# Antibody Fv variants against an Actinomycetota cupin domain-containing protein

Target sequence: MGPYTIFHAHELDWQPRREGDPRLAAGLADGLTQSRANLFRYPPGAVGRRHVDPIQEEVFVVLAGTLTVHLGEGDAPERHELAAGSVLAVRPGTALQLSNRGEEELRLFIYGAPPERGETTFLPPIG

Starting Fv: VH: QVQLVQSGAEVKKPGASVKVSCKAFGYNFIKESLHWVRQAPGQGLEWVGWITPSKGVSNYAQKFQGRVTMTRDTSISTAYMELSRLRSDDTAVYYCARQDNENYAFDIWGQGTMVTVSS VL: DIQMTQSPSSVSASVGDRVTIACRASESIYDDVNWYQQRPGKAPQLLIYAASNLQSGVPSRFSGSGSGTDFTLTINSLQPEDFATYYCQQSRKSSRTFGGGTKLEIK

Predicted structure:
Amino acid sequence: MGPYTIFHAHELDWQPRREGDPRLAAGLADGLTQSRANLFRYPPGAVGRRHVDPIQEEVFVVLAGTLTVHLGEGDAPERHELAAGSVLAVRPGTALQLSNRGEEELRLFIYGAPPERGETTFLPPIG
Amino acid sequence: QVQLVQSGAEVKKPGASVKVSCKAFGYNFIKESLHWVRQAPGQGLEWVGWITPSKGVSNYAQKFQGRVTMTRDTSISTAYMELSRLRSDDTAVYYCARQDNENYAFDIWGQGTMVTVSS
Amino acid sequence: DIQMTQSPSSVSASVGDRVTIACRASESIYDDVNWYQQRPGKAPQLLIYAASNLQSGVPSRFSGSGSGTDFTLTINSLQPEDFATYYCQQSRKSSRTFGGGTKLEIK
């Protein structure tokens, strides 16, 4: 692997995460060794998995559309609407759920370190 | 190409310790968590614990807490599981397994290491 | 810990048969279940992840279904090489748990 990888926008490999998941992701991890990164497309109404990771920190950048994020555990977490250009940095141990509650496609850049995701615990979703 | 290669079979007496190694090939060792799973003769699969290679953070099944230690050497892409105060019911094949970062399943397994504990 | 109850513990079938193996979780795990095949003397191999997704290289006669607490692995048109033990596993929590296994014997 060379010292850098360029991911041109029209060459991105958009794949669903799993059967039935309306979200598409383009992986950038092959270009990285100390961290992981993905680009995501959330169609209107798409809801990500609510989770907590005790080790990995994450940074979310809203590239287009509006991100709805629920932060914290329990039945009444904080809810925030983040417009394009917004940045969310989350330290380990914070429960979160990402969603697109708007009418436009939501586009995100998501970065995490360290790269392993083995610690993730999934939580009941917020409706 | 992608594989996990484990150390050879061990025969131990009760009360001793054993250290099993698991060397990774063909992928970036620090990007995926590693798990250890054992299987006693004629029995099912039993999860022992896991380790994050990048930071060396580990978590163990309650049954093994206090007797197992999981470590790694990132310079040689190798994980280790050490089990102490061995008992005859620790006789098993010990597997290391890689967790896939995206689907959380164990997509690559080592060949297994037979550990026999006999008096 | 999430308990995974697998049934039957063994099944005897002929080449060409359709075999179904069940797995039940003690609480909802959504689709966070994986299935492994273990041939005699070999390490387990991943067949199905996230309830219904076929791992690369696995024959299409294998399929998985279910969600919540009840899951099934189906083998259509059983082949001689399918003689093995099959395990389900929950991956909802980092502390993995496996079903007790189903030994498939071919007549």

The site is mostly loops. The target's P114 to P125 stretch meets both antibody chains, while A29 to Q34 and I55 face VH, and R17, R18 and R49 meet acidic binder residues. Binder residues carry a VH or VL label, and unlabelled residues belong to the target. Numbering is sequential along each chain.

All structures and outcomes here are computed predictions, with nothing measured in a lab. Each mutant is compared with the parent, the best design up to that point.

## Contacts along the P114 to P125 loop

The first mutant is VH K31->N + VL Y30->F + VL D32->E. In the parent, VH K31 hydrogen bonds to the backbone of A29 and L32 and rests against P115, VL Y30 touches P125, and VL D32 forms a salt bridge with R49. The mutant ranks far lower and has no reliable pose. Asparagine may be too short to replace the lysine, but the three effects cannot be separated.

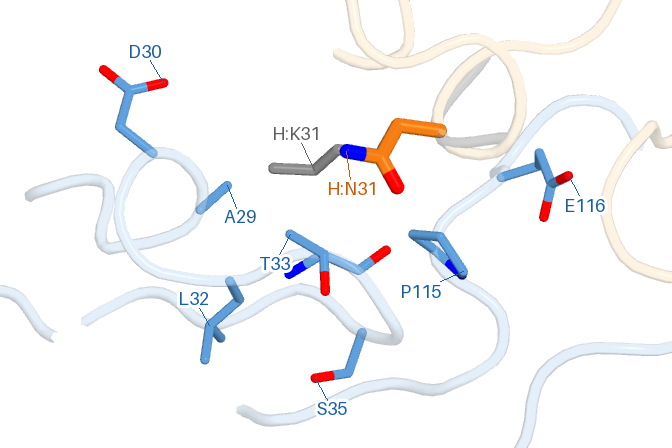
VH K31->N laid onto the parent's pose near A29, L32 and P115, with the old side chain gray, the new one orange and target residues blue. The close-ups each come from a single predicted structure, whose polar contacts are dashed; only those that persist from model to model count as bonds in the text.

VL S94->N replaces a CDR-L3 serine lying against E119. It is strongly disfavored by the calculation. The binding mode becomes uncertain, so crowding by the larger amide is only a possible explanation.

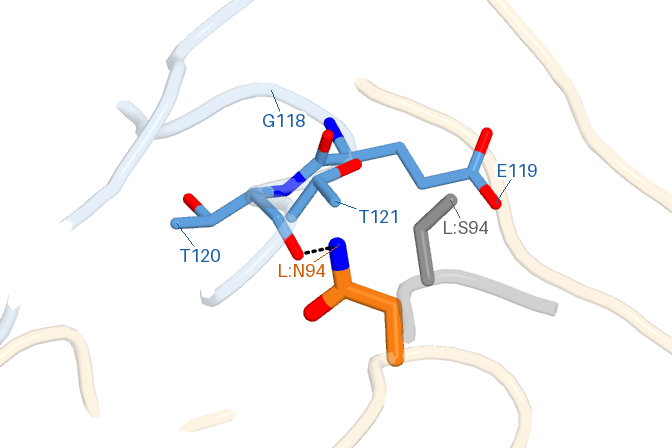
VL S94->N beside target residues G118 to T121.

VH V57->M + VL Y30->F alters residues that touch I55 and P125, respectively. The pair is predicted to impair binding severely, and no dependable contacts emerge. Both mutants containing VL Y30->F fare badly, which casts suspicion on losing the hydroxyl, though neither isolates it.

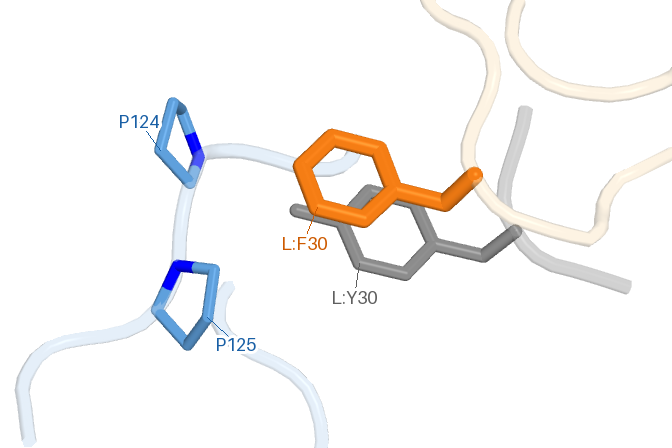
VL Y30->F beside target P124 and P125.

VH P53->N replaces the CDR-H2 proline that sits against E116. This mutant ranks much worse, with no convincing placement on the target. Proline restricts the backbone and may hold neighboring VH S54 in position to hydrogen bond with E116.

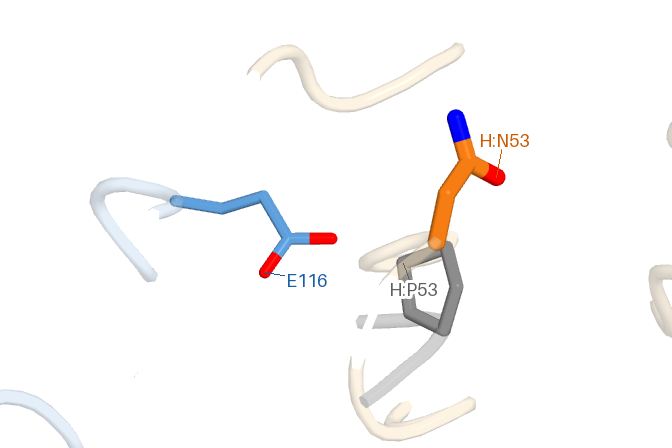
VH P53->N next to target E116.

VH P53->R puts a positive charge at the same contact with acidic E116. The calculation strongly disfavors it and leaves the pose unresolved. Two different replacements faring alike suggests that loop shape matters more here than a potential salt bridge.

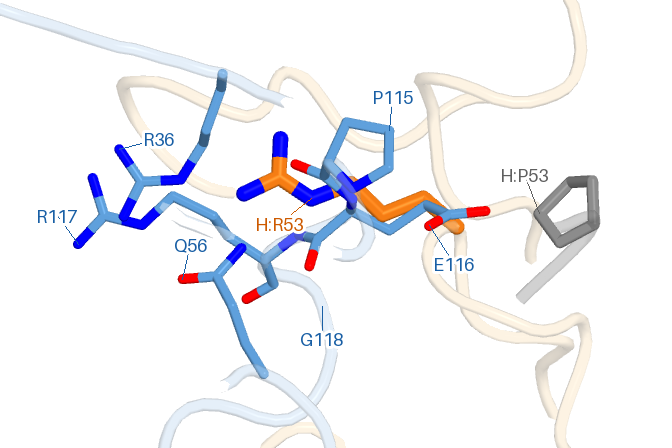
VH P53->R laid onto the parent's pose near target R36, Q56 and P115 to G118.

## CDR-H3 and the interface edges

In VH Y104->M + VL S52->K + VL N53->Y, the original tyrosine hydrogen bonds to R117 and lies against R117, T120 and F122. VL S52 grazes E119's distant counterpart in the sequence, E19, and VL N53 bonds to the E19 backbone. The combination is predicted to destabilize the complex greatly. No trustworthy pose remains, and losing the tyrosine's ring and hydroxyl is a plausible cause, although the VL replacements may contribute.

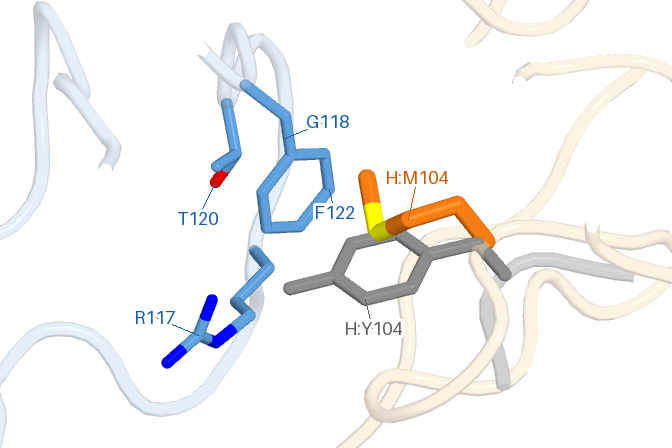
VH Y104->M among target R117, G118, T120 and F122.

VH I30->R + VH E102->Y changes an isoleucine that brushes T33, Q34, P115 and E116, and a glutamate that forms salt bridges with R17 and R117. It ranks far below the parent, and its contacts are uncertain. Removing an acid while adding a base probably suits this arginine-rich site poorly.

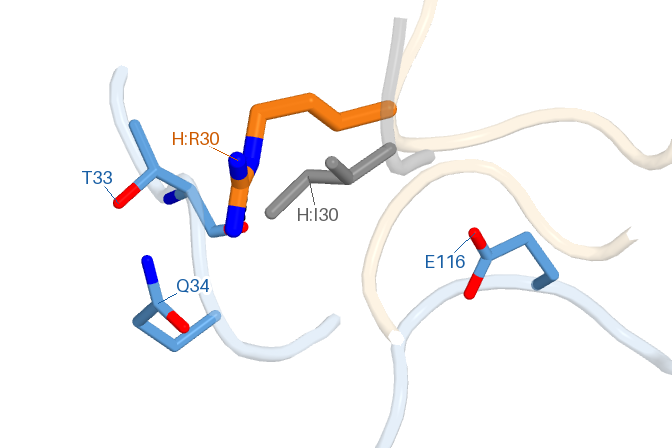
VH I30->R near target T33, Q34 and E116.

VH N28->I replaces a CDR-H1 asparagine in marginal contact with T33. The mutant ranks higher and becomes the parent. VH I28 now packs against T33, as does VH K31. A branched hydrocarbon side chain likely fits the threonine's methyl group better than an amide does.

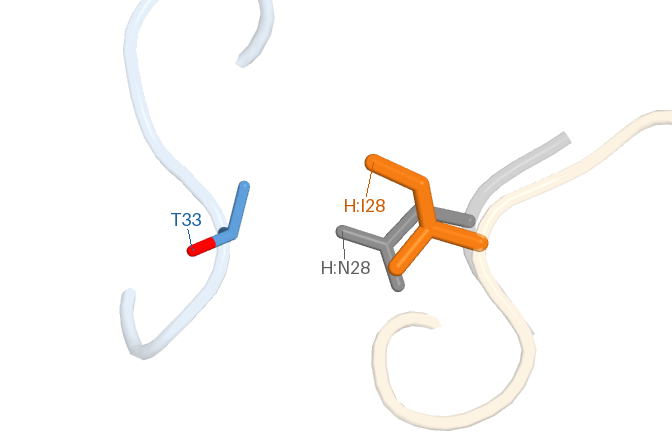
VH N28->I beside target T33.

## The center, around E116 to E119

Next comes VH T52->S + VH E102->D + VL S95->P. In the current parent, VH T52 leans on E116, VH E102 pairs with R17 and R36, and VL S95 has no consistent target contact. Together the replacements are predicted to improve binding greatly, and all three are carried forward.

VH S52 hydrogen bonds to E116, VH D102 keeps both salt bridges, and VL P95 just reaches E119. Elsewhere, VH S33 switches its hydrogen bond from the backbone of G118 to that of R117, VH W47 meets E119, VH W50 meets P54, and VH K31 leaves T33. Smaller side chains and a stiffer CDR-L3 may let the Fv seat more closely, but no single replacement can be credited.

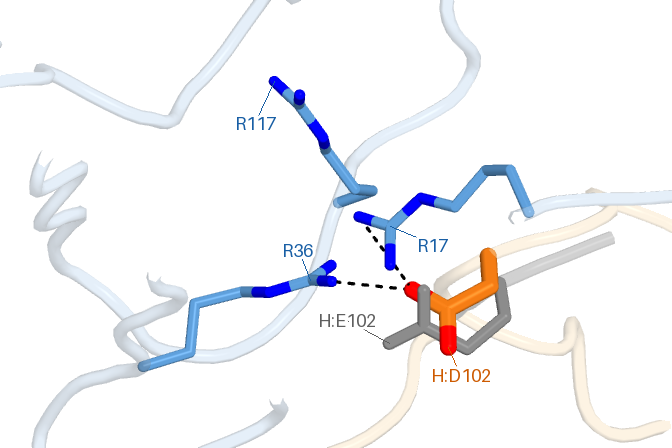
VH E102->D with target R17, R36 and R117.

VH K31->W + VH S33->Y + VH N101->R replaces three residues that hydrogen bond to the target backbone: the lysine at A29 and L32, the serine at R117, and the asparagine at P115 and R117. VH N101 also contacts R36. This mutant is heavily disfavored and cannot be placed reliably. The bulkier side chains probably disrupt those close polar contacts.

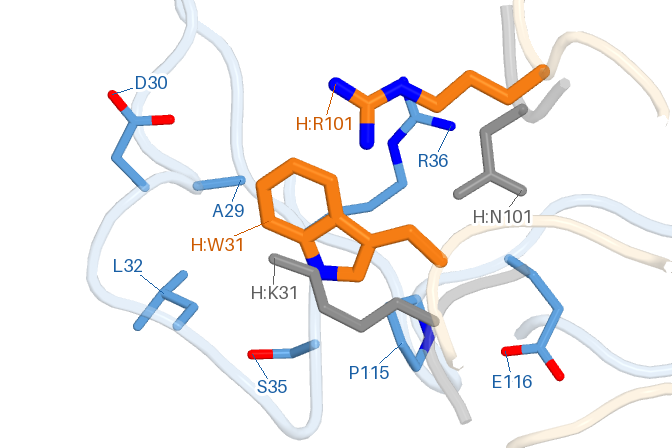
VH K31->W + VH N101->R near target A29, L32, R36 and P115.

VH W50->Y changes a tryptophan that spans P54, I55, G118 and E119 and hydrogen bonds to E119. It ranks worse. Tyrosine retains only the packing against G118 and E119, while VH S52 gains packing against E116 and VH N59 bonds to E119. The larger indole seems necessary to bridge both target loops.

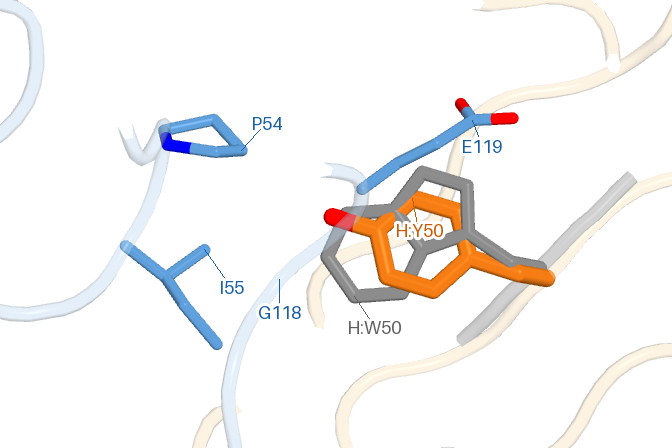
VH W50->Y with target P54, I55, G118 and E119.

VH S33->D replaces the serine bonded to the R117 backbone. The replacement is predicted to destabilize the complex. Aspartate touches E116 and bonds to the backbone of R117 and G118, and other residues gain contacts with T33 and E119. However, VH W50 loses P54 and VH Q99 loses its bond to the R117 backbone. Those losses, or placing an acid near E116 and E119, may outweigh the gains.

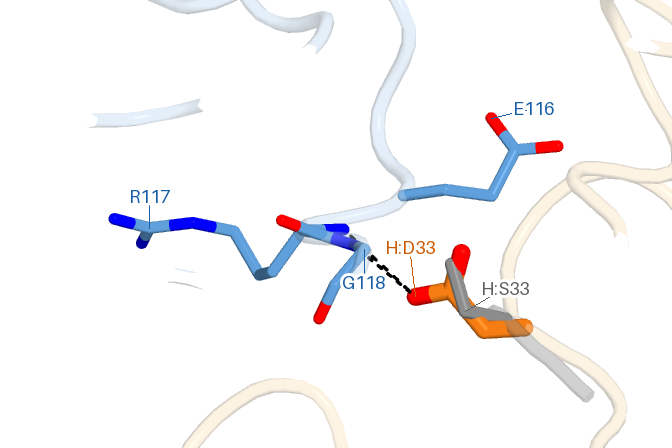
VH S33->D beside target E116, R117 and G118.

## The rim, at I55, R18 and T33

VH E32->H + VH V57->W replaces a glutamate that skims E116 and a valine resting on I55. The calculation favors this mutant, which becomes the parent. VH H32 still only skims E116, and VH W57 keeps the I55 contact. New packing joins VH I30 to P115, VH S54 to P114 and VL R96 to E119, while VH N101 loses its bond to the P115 backbone. Less repulsion near E116, broader coverage of I55, or both could explain the gain.

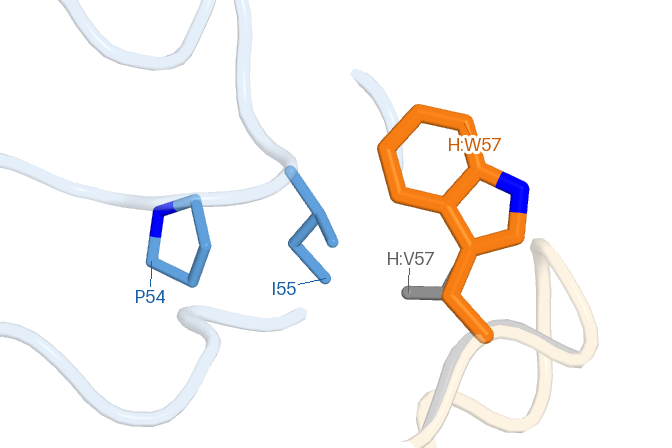
VH V57->W beside target P54 and I55.

VL A50->Y enlarges a CDR-L2 residue that touches R18. The ranking is essentially unchanged, so the parent stays. Tyrosine packs against R18 and hydrogen bonds to it, but VL D32 loses its salt bridge to that arginine, and the two effects may cancel.

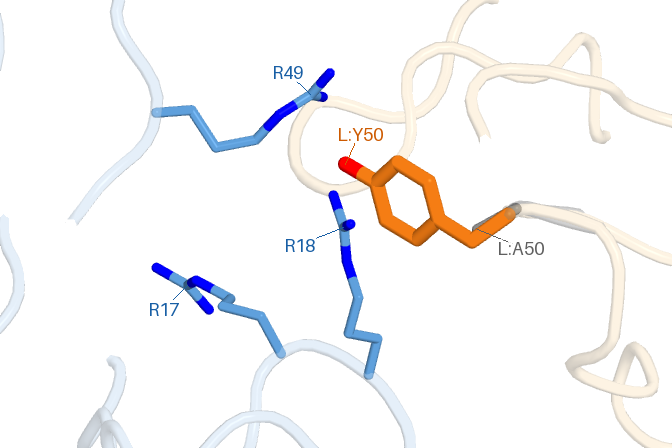
VL A50->Y among target R17, R18 and R49.

VH I28->L exchanges the isoleucine against T33 for its isomer. It ranks about level with the parent and is not kept. Leucine makes the same contact, suggesting that hydrophobic character matters more here than branching.

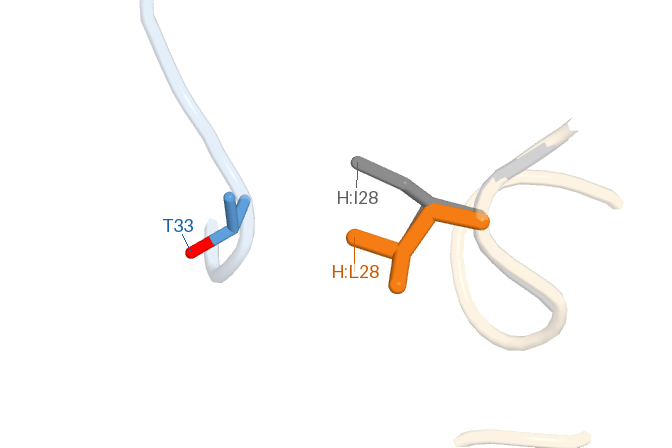
VH I28->L beside target T33.

## What the target wants from a binder

The best design carries VH N28->I + VH E32->H + VH T52->S + VH V57->W + VH E102->D + VL S95->P. It ranks far above the start, with a confidently predicted interface.

Its sequence is: VH: QVQLVQSGAEVKKPGASVKVSCKAFGYIFIKHSLHWVRQAPGQGLEWVGWISPSKGWSNYAQKFQGRVTMTRDTSISTAYMELSRLRSDDTAVYYCARQDNDNYAFDIWGQGTMVTVSS VL: DIQMTQSPSSVSASVGDRVTIACRASESIYDDVNWYQQRPGKAPQLLIYAASNLQSGVPSRFSGSGSGTDFTLTINSLQPEDFATYYCQQSRKSPRTFGGGTKLEIK

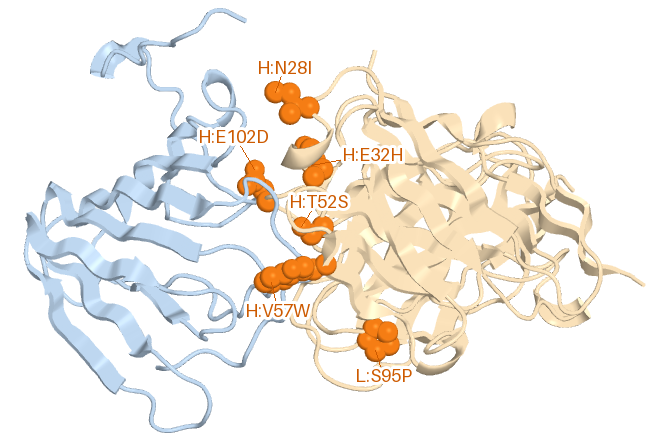
The final complex, with the target pale blue, the binder pale orange and side chains that differ from the start as orange spheres.

The predictions favor a binder that holds the P114 to P125 loop with compact polar residues and aromatic rings. VH S33, VH Q99 and VH N101 bond to its backbone, VH S52 and VH S54 to E116, and VL S94 to E119. VH W50 bridges this loop to P54 and I55, and VH Y104 covers R117 and F122. Acids at VH 102, VL 31 and VL 32 meet the target's arginines, while VH K31 reaches the backbone of A29 and L32. At the rim, isoleucine or leucine suits VH 28, and VH W57 is favored together with VH H32.

The calculation argues against replacing VH P53, shrinking VH W50 to tyrosine, putting aspartate at VH 33 or putting asparagine at VL 94. With less certainty, because the replacements come in groups, it also disfavors adding bulk at the backbone-binding positions and removing VH Y104, VL Y30 or the acid at VH 102.